# Designing a minibinder for a Rhizobium BON domain-containing protein

Our target is a BON domain-containing protein from Rhizobium.

Target sequence: MVFKERTFFGTDPGDVAADQPADLEARVADTLAAMRDIEASDVSVVSRGNTIVLSGFIGSPDEADRAVEAAKSVEGVNEVVNQLTIPEMRN

Starting binder: SELEAIMREIREEAKKLLAVQRDMIRAGLFNEEALNIFEEGMEVISKAMMLGKREPKSEEERRRALSTLREYLNEIKAYISELEELKRRLAQ

In silico complex, binder last:
């Protein structure tokens, strides 16, 4: 069984220093895309080393918290930096 | 429609801002100054998205919304340019 995944923005992660970090972006992106309680289509996932930076747009602070925790749960992730923007500020 | 066209432009600029951020993160150049510029640009995009979702009730309201959206679009482009300039400066 071989599963290959792209980032949400369709770019190759060819700039990452190690093969685990490139695979890491894809695995985090897949995890977020599979969640039924958040809308992840506008979320950007970028790795540097074992740090994941989440950015882009998400629907609420609760969804942001869930996305961050889900990213942290992925094997190989040591740190998650939350840079997500919530367009409905104070809804 | 003209409203749809400007919202498409705003979405394209949002993708561009995120791409610059991604490139800087991967290169190790996304510092606190970069974060500040990025967050300001994302905030303007957020305002534009909120305004673009509203259904204008009159032609006057539509024209004001379009004018405001064009101002936001220009601001977003300025923040992208500012971030790109910082990227160049940090990369030497």
């Amino acid at each position: 069984m071989v599963f290959k995944e792209r980032t949400f923005f369709g770019t190759d992660p060819g700039d990452v220093a190690a093969d685990q970090p490139a695979d890491l972006e894809a695995r985090v992106a897949d995890t977020l895309a599979a969640m039924r309680d958040i809308e992840a289509s506008d979320v950007s996932v970028v790795s540097r080393g074992n740090t994941i930076v989440l950015s882009g747009f998400i629907g609420s602070p609760d969804e942001a918290d869930r996305a961050v925790e889900a990213a942290k749960s992925v094997e190989g992730v040591n740190e998650v930096v939350n840079q997500l923007t919530i367009p409905e500020m104070r809804n | 429609s003209e409203l749809e066209a400007i919202m498409r432009e705003i979405r394209e600029e949002a993708k561009k801002l995120l791409a610059v951020q991604r490139d800087m993160i991967r290169a190790g150049l996304f510092n606190e100054e970069a974060l500040n510029i990025f967050e300001e640009g994302m905030e303007v995009i957020s305002k534009a998205m909120m305004l673009g979702k509203r259904e204008p009730k009159s032609e006057e309201e539509r024209r004001r919304a379009l004018s405001t959206l064009r101002e936001y679009l220009n601001e977003i482009k300025a923040y992208i340019s500012e971030l790109e300039e910082l990227k160049r400066r940090l990369a030497q």

Every structure and binding outcome here comes from a computer prediction, and none has been measured.

## R26K

If we make the change R26K, binding to the target is likely to be better. In the binder's first helix, R26 forms a salt bridge with target E25 and a backbone hydrogen bond with target R48. Lysine keeps both, rests against target V46, and hydrogen bonds to the side chain and backbone of target S47. Binder R22 also gains a salt bridge with E25, while binder L18 and M49 give up some packing.

The slimmer side chain may fit this spot more easily, though with so much moving we can't credit any single bond. This variant becomes the parent, the design we build on.

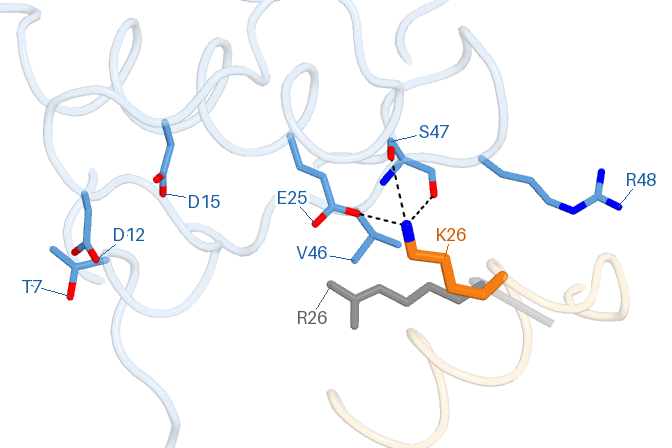
R26K near target E25, V46, S47 and R48, with the old side chain in gray, the new one in orange and the target's residues in blue. Throughout, dashed lines are the polar contacts of just the one model drawn; only those that persist from model to model count as bonds in the text.

## M42W

Under M42W, predicted binding is severely impaired. Binder M42, in the second helix, lies against target G56 and F57. Tryptophan keeps those neighbors and adds target T85, and binder L18 picks up target S44.

So we have new contacts and a much poorer result. Methionine can bend to follow a surface, whereas tryptophan's large, rigid ring may be hard to accommodate this close to a strand's end. We keep the parent.

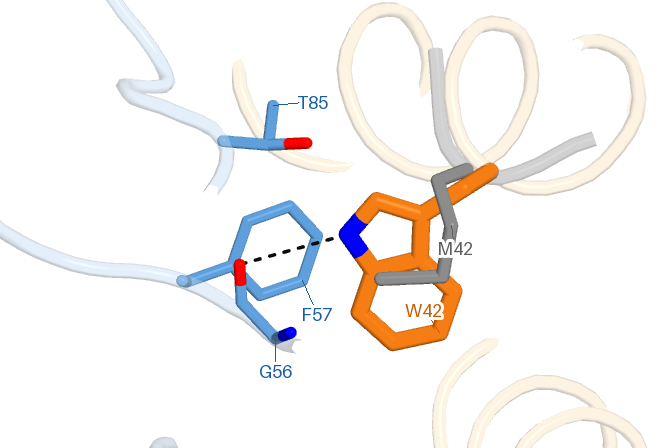
M42W beside target G56, F57 and T85.

## R22D

What R22D does, basically, is sharply reduce predicted binding. In the parent, this first-helix arginine pairs with target E25 and leans on target V46. With aspartate, the binder cannot be placed reliably, so we have no new contacts to read.

We can still reason from the chemistry. A short, negative side chain would face a negative glutamate, and would probably lose the reach to cover the valine. R22 stays.

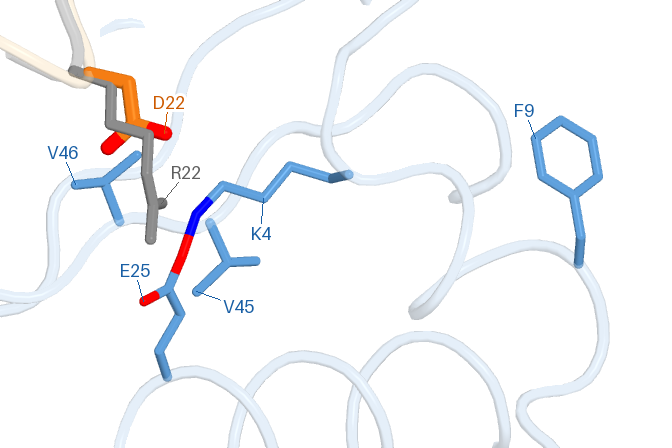
R22D with target E25, V45 and V46 among the surrounding residues.

## Q21H and R54M

With Q21H and R54M together, the binder is predicted to hold the target more tightly. Binder Q21, in the first helix, hydrogen bonds to target S55 and Q83, and histidine retains only the bond to Q83. Binder R54, in a loop, grazes target R90, while methionine there finds no consistent partner. The binder also settles into a different position.

Removing a positive charge near R90 could help, as could a more rigid polar group facing Q83. But the contacts show no obvious gain, and we can't divide the credit. Both changes go into the new parent.

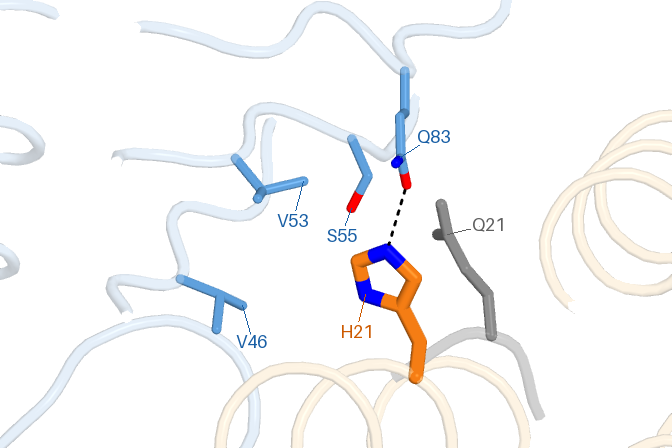
Q21H near target V46, V53, S55 and Q83.

## L35E

If L35E is introduced, binding is likely to be poorer. Binder L35, in the second helix, sits against target Q83. Glutamate does the same, and binder F30 now joins it there.

Notice that the partner stays while the chemistry changes. Glutamine has a polar tip, but its carbon chain offers a surface for leucine to cover. Putting a charge there probably costs favorable interactions with water, with no salt bridge in return. The leucine remains.

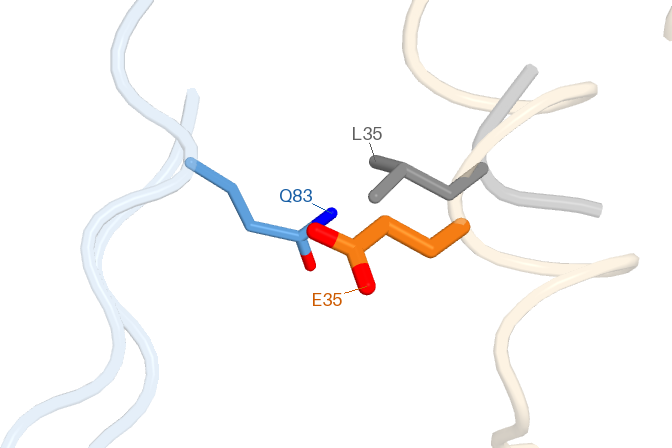
L35E next to target Q83.

## R22V

Modelled binding under R22V is greatly impaired. Valine preserves the arginine's contact with target V46, but cannot form its salt bridge with target E25. The binder moves, its K26 loses a hydrogen bond to target S47, and its M42 gains contact with target T85.

Set this beside the aspartate variant. Even without a repelling charge we see a large loss, which suggests that this position needs arginine's length, its positive charge, or both. The parent stands.

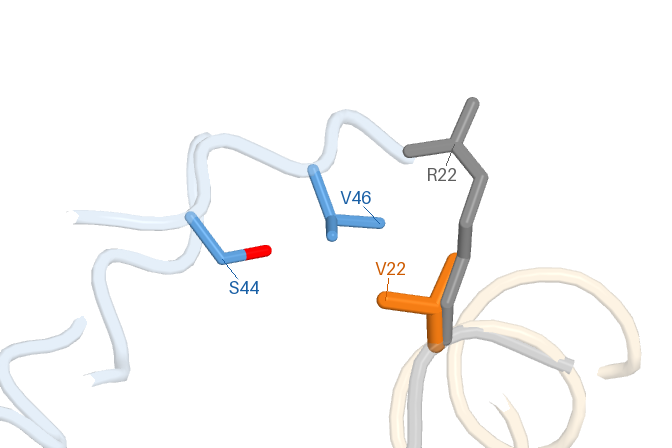
R22V near target S44 and V46, with the old binder laid onto the new pose.

## I45L

What I45L does, in the prediction, is leave binding about where it was. Binder I45, in the second helix, touches target F8 and F57. Leucine keeps only F57, and binder M49 slips away from that ring.

The two side chains are equally large and similarly greasy, so either may cover F57 well enough. The lost contacts seem to matter little, and we stay with isoleucine.

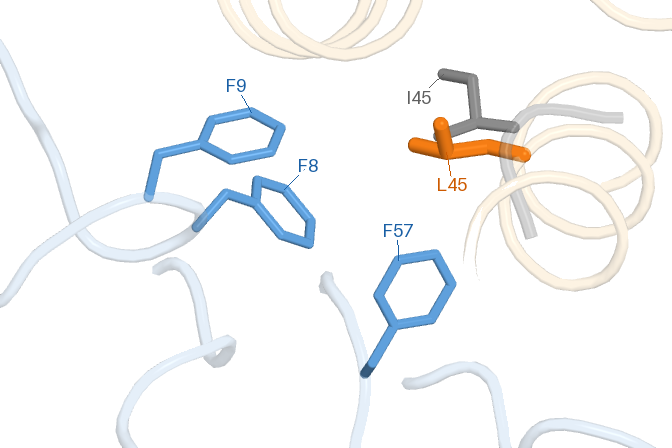
I45L near target F8, F9 and F57.

## A14L

As for A14L, the variant is expected to bind much like the parent. Binder A14, in the first helix, lies against target F8 and F9. Leucine meets target D42 and F57 instead, as the binder repositions and its M42 reaches target T85.

This looks like an even trade of one patch of surface for another, so the change is not carried forward.

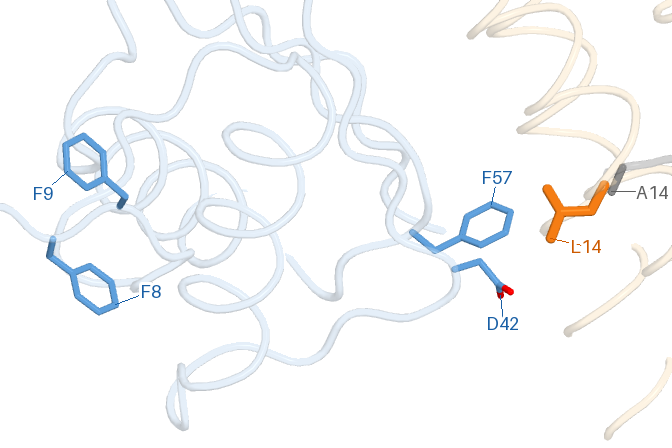
A14L among target F8, F9, D42 and F57.

## E43K

If we make E43K, binding is likely to be comparable. Binder E43, in the second helix, only brushes target T85. Lysine has no lasting contact with the target, although binder M42 now touches T85.

Compare that with reversing the charge at binder position 22. Here the side chain has no charged partner to lose and probably faces mostly water. We keep E43.

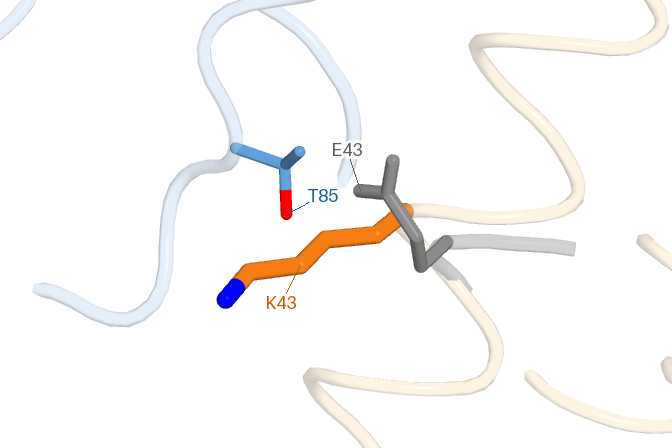
E43K near target T85.

## A27V

Under A27V, computed binding is essentially preserved. Binder A27, in the first helix, just skims target R48, and valine does no more, even though the binder adjusts its position.

Extra hydrophobic bulk generally pays when it gets buried, and this rim position seems to offer little chance of that. The parent is unchanged.

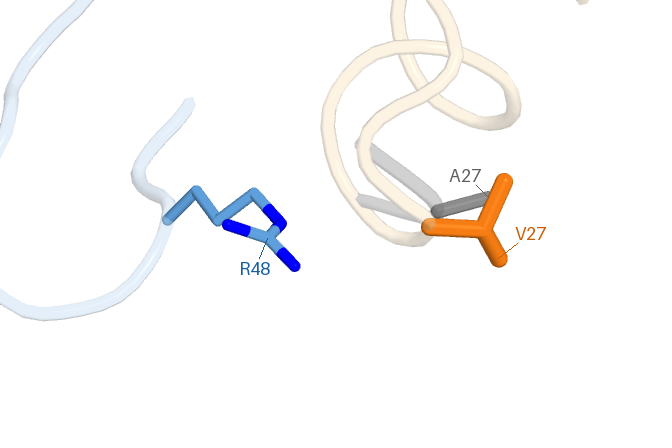
A27V beside target R48.

## L35A and F38L

What L35A and F38L do together is greatly reduce predicted binding. In the binder's second helix, L35 covers target Q83 and F38 covers target S55. Alanine now hardly reaches Q83, and leucine makes only glancing contact with S55 and Q83. The binder shifts, bringing its F30 onto Q83 and taking its M49 off target F57.

Both changes shrink a hydrophobic side chain, probably leaving this surface poorly filled. That fits the earlier hint that leucine suits position 35, but we can't say which change costs more. Neither is kept.

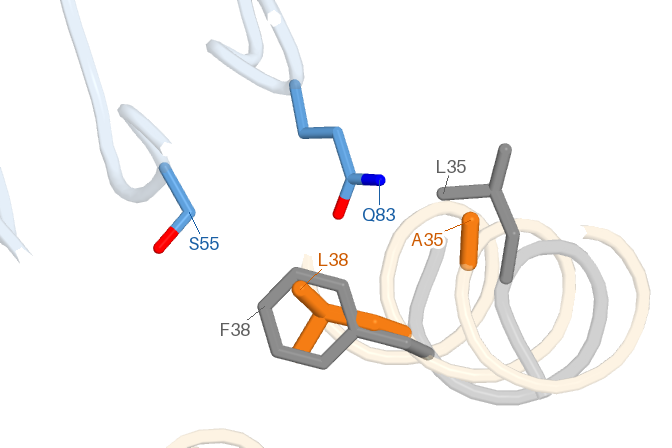
F38L and L35A facing target S55 and Q83.

## K15R and A27S

With K15R and A27S, both in the first helix, the binder is predicted to hold the target about as tightly as the parent does. Binder K15 has no regular partner, and arginine only grazes target F9. Serine at binder position 27 skims target R48, just as alanine does.

These are mild changes at the edge of the interface, and apparently neither adds much. We leave both behind.

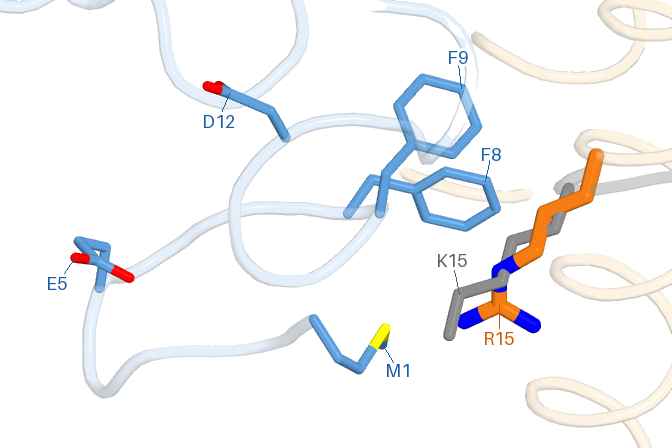
K15R near target E5, F8, F9 and D12.

## K26T

If K26T is made, binding is likely to be comparable. Binder K26 has a salt bridge with target E25, packing with V46 and S47, and hydrogen bonds with S47 and R48. Threonine gives these up for faint contact with V46, S47 and R48.

The contacts don't explain this result. It does caution us against treating lysine's bonds as essential, and the earlier gain may have come partly from removing the bulkier arginine. We carry on with K26.

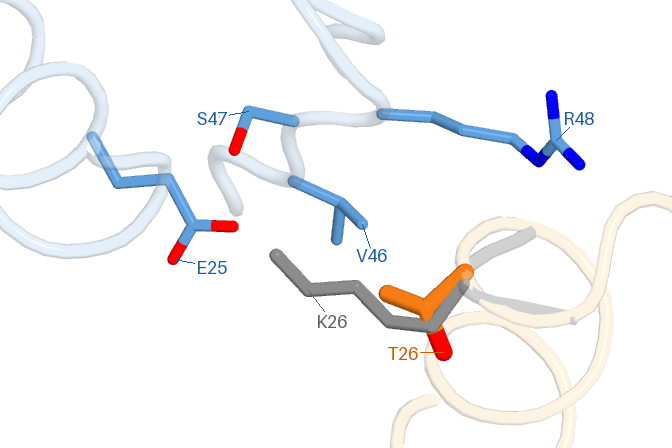
K26T near target E25, V46, S47 and R48.

## M50Y

Predicted binding under M50Y is largely preserved. Binder M50, in the second helix, rests on target P87, while tyrosine lies against target M89 and R90. Meanwhile, binder E43 comes close to target E88, putting negative charges together.

Whatever the ring gains may be offset by that repulsion and the lost proline contact. Methionine stays.

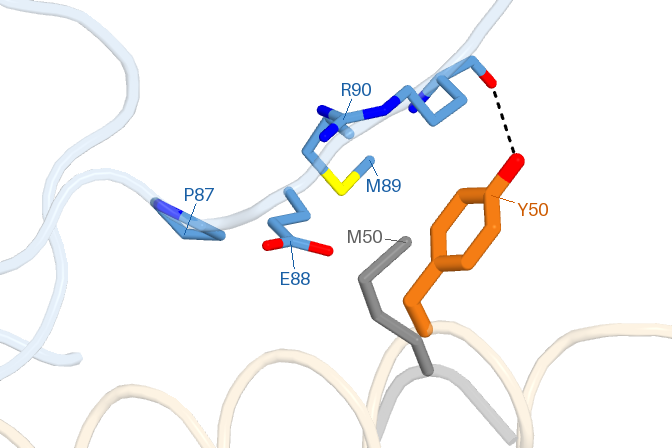
M50Y alongside target P87, E88, M89 and R90.

## I25T

What I25T does, according to the prediction, is reduce binding drastically. Binder I25, in the first helix, nestles against target V46 and V53, on neighboring strands. With threonine, no dependable arrangement of the complex emerges.

Threonine is branched like isoleucine, but it is smaller and carries a hydroxyl that valine side chains cannot satisfy. We can infer that this patch needs a substantial nonpolar partner. I25 is retained.

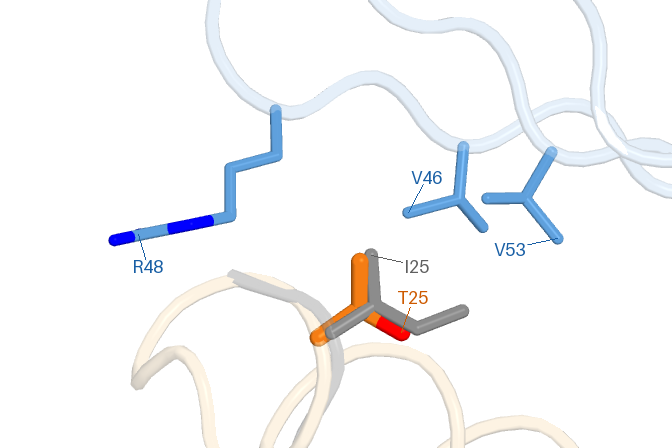
I25T near target V46, R48 and V53, with the variant laid onto the earlier design's pose.

## K47Y

Turning to K47Y, this variant is expected to bind more tightly. Binder K47, in the second helix, has no stable contact with the target. Tyrosine lies along target E88, M89 and R90. The binder's third helix joins in too, with Y72 against R90 and E75 forming a salt bridge to it.

The broad ring plausibly gives this target loop a surface to settle on, and removing lysine's charge may let R90 approach. This variant is our new parent.

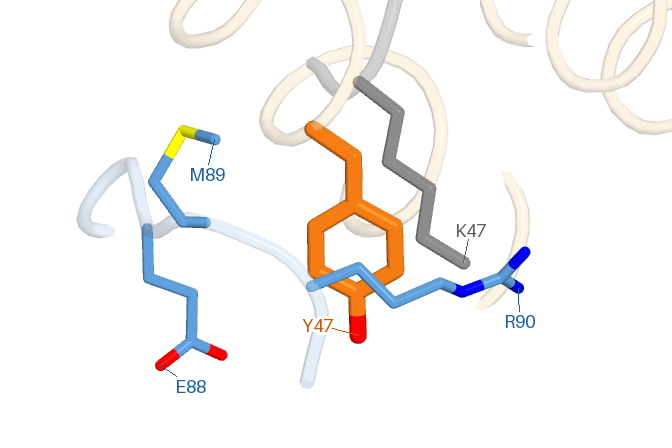
K47Y against target E88, M89 and R90.

## K16R and S46G

If K16R and S46G are made together, binding is likely to be comparable. At binder position 16, in the first helix, neither lysine nor arginine engages the target consistently. Binder S46, in the second helix, touches target F57 and P87, whereas glycine only brushes those and E88.

Glycine removes a side chain and tends to loosen a helix, yet the pair is tolerated, so serine's packing may contribute little. We adopt neither change.

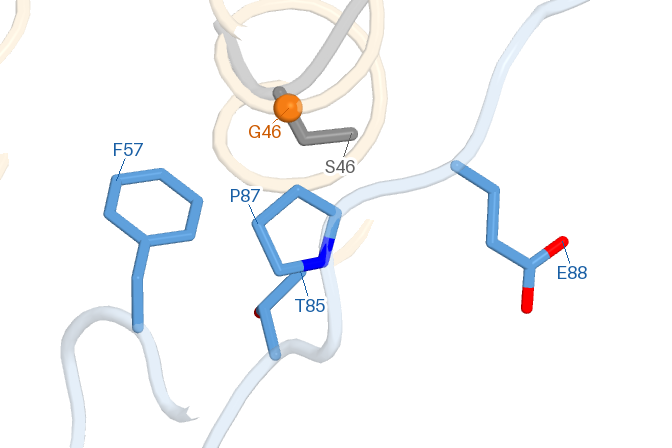
S46G near target F57, T85, P87 and E88.

## M42N

Under M42N, modelled binding is roughly preserved. Binder M42 spans target G56 and F57, and asparagine keeps only F57. Binder L18 gains contact with target S44.

Now think back to tryptophan. A smaller, polar residue is accepted where a large ring is costly, so this position appears more sensitive to bulk than to polarity. The parent keeps its methionine.

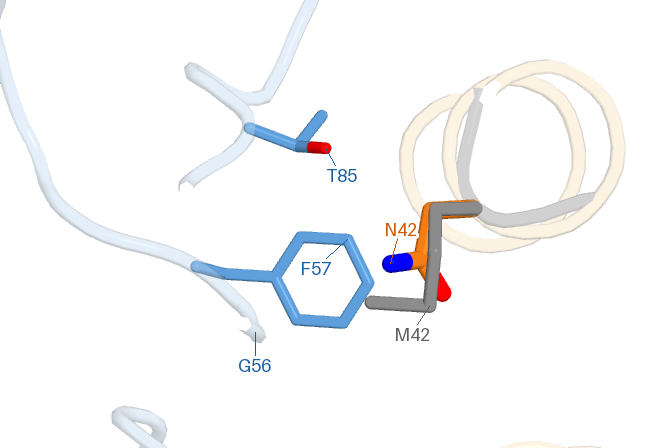
M42N beside target G56, F57 and T85.

## The final design

The best design carries Q21H, R26K, K47Y and R54M. It is predicted to bind far better than the starting binder, and its interface is modelled with confidence.

Final sequence: SELEAIMREIREEAKKLLAVHRDMIKAGLFNEEALNIFEEGMEVISYAMMLGKMEPKSEEERRRALSTLREYLNEIKAYISELEELKRRLAQ

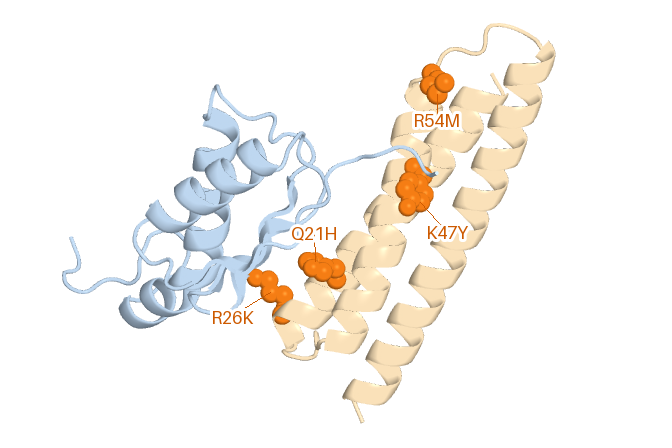
The whole final complex, with the target in pale blue, the binder in pale orange and the side chains that differ from the start as orange spheres.

## What this target wants

On the binder's first helix, the predictions favor a long, positive side chain at position 22, reaching target E25 across V46, and a hydrophobic one at 25, covering target V46 and V53. Lysine at 26 is preferred to arginine, although threonine does about as well. Histidine at 21 hydrogen bonds to target Q83, but its benefit is seen only together with R54M.

On the second helix, they favor sizable nonpolar residues at 35 and 38, over target Q83 and S55. Target F57 is surrounded by binder positions 42, 45, 46 and 49, with some latitude at the first three. Tyrosine at 47 extends the interface along target E88 to R90, supported by binder M50, M54, Y72 and E75.

The changes to avoid are a short acidic or nonpolar residue at binder position 22, a small polar one at 25, a negative charge at 35, shrinking 35 and 38 together, and a bulky ring at 42. The changes tried at 14, 15, 16, 27 and 43 make little predicted difference.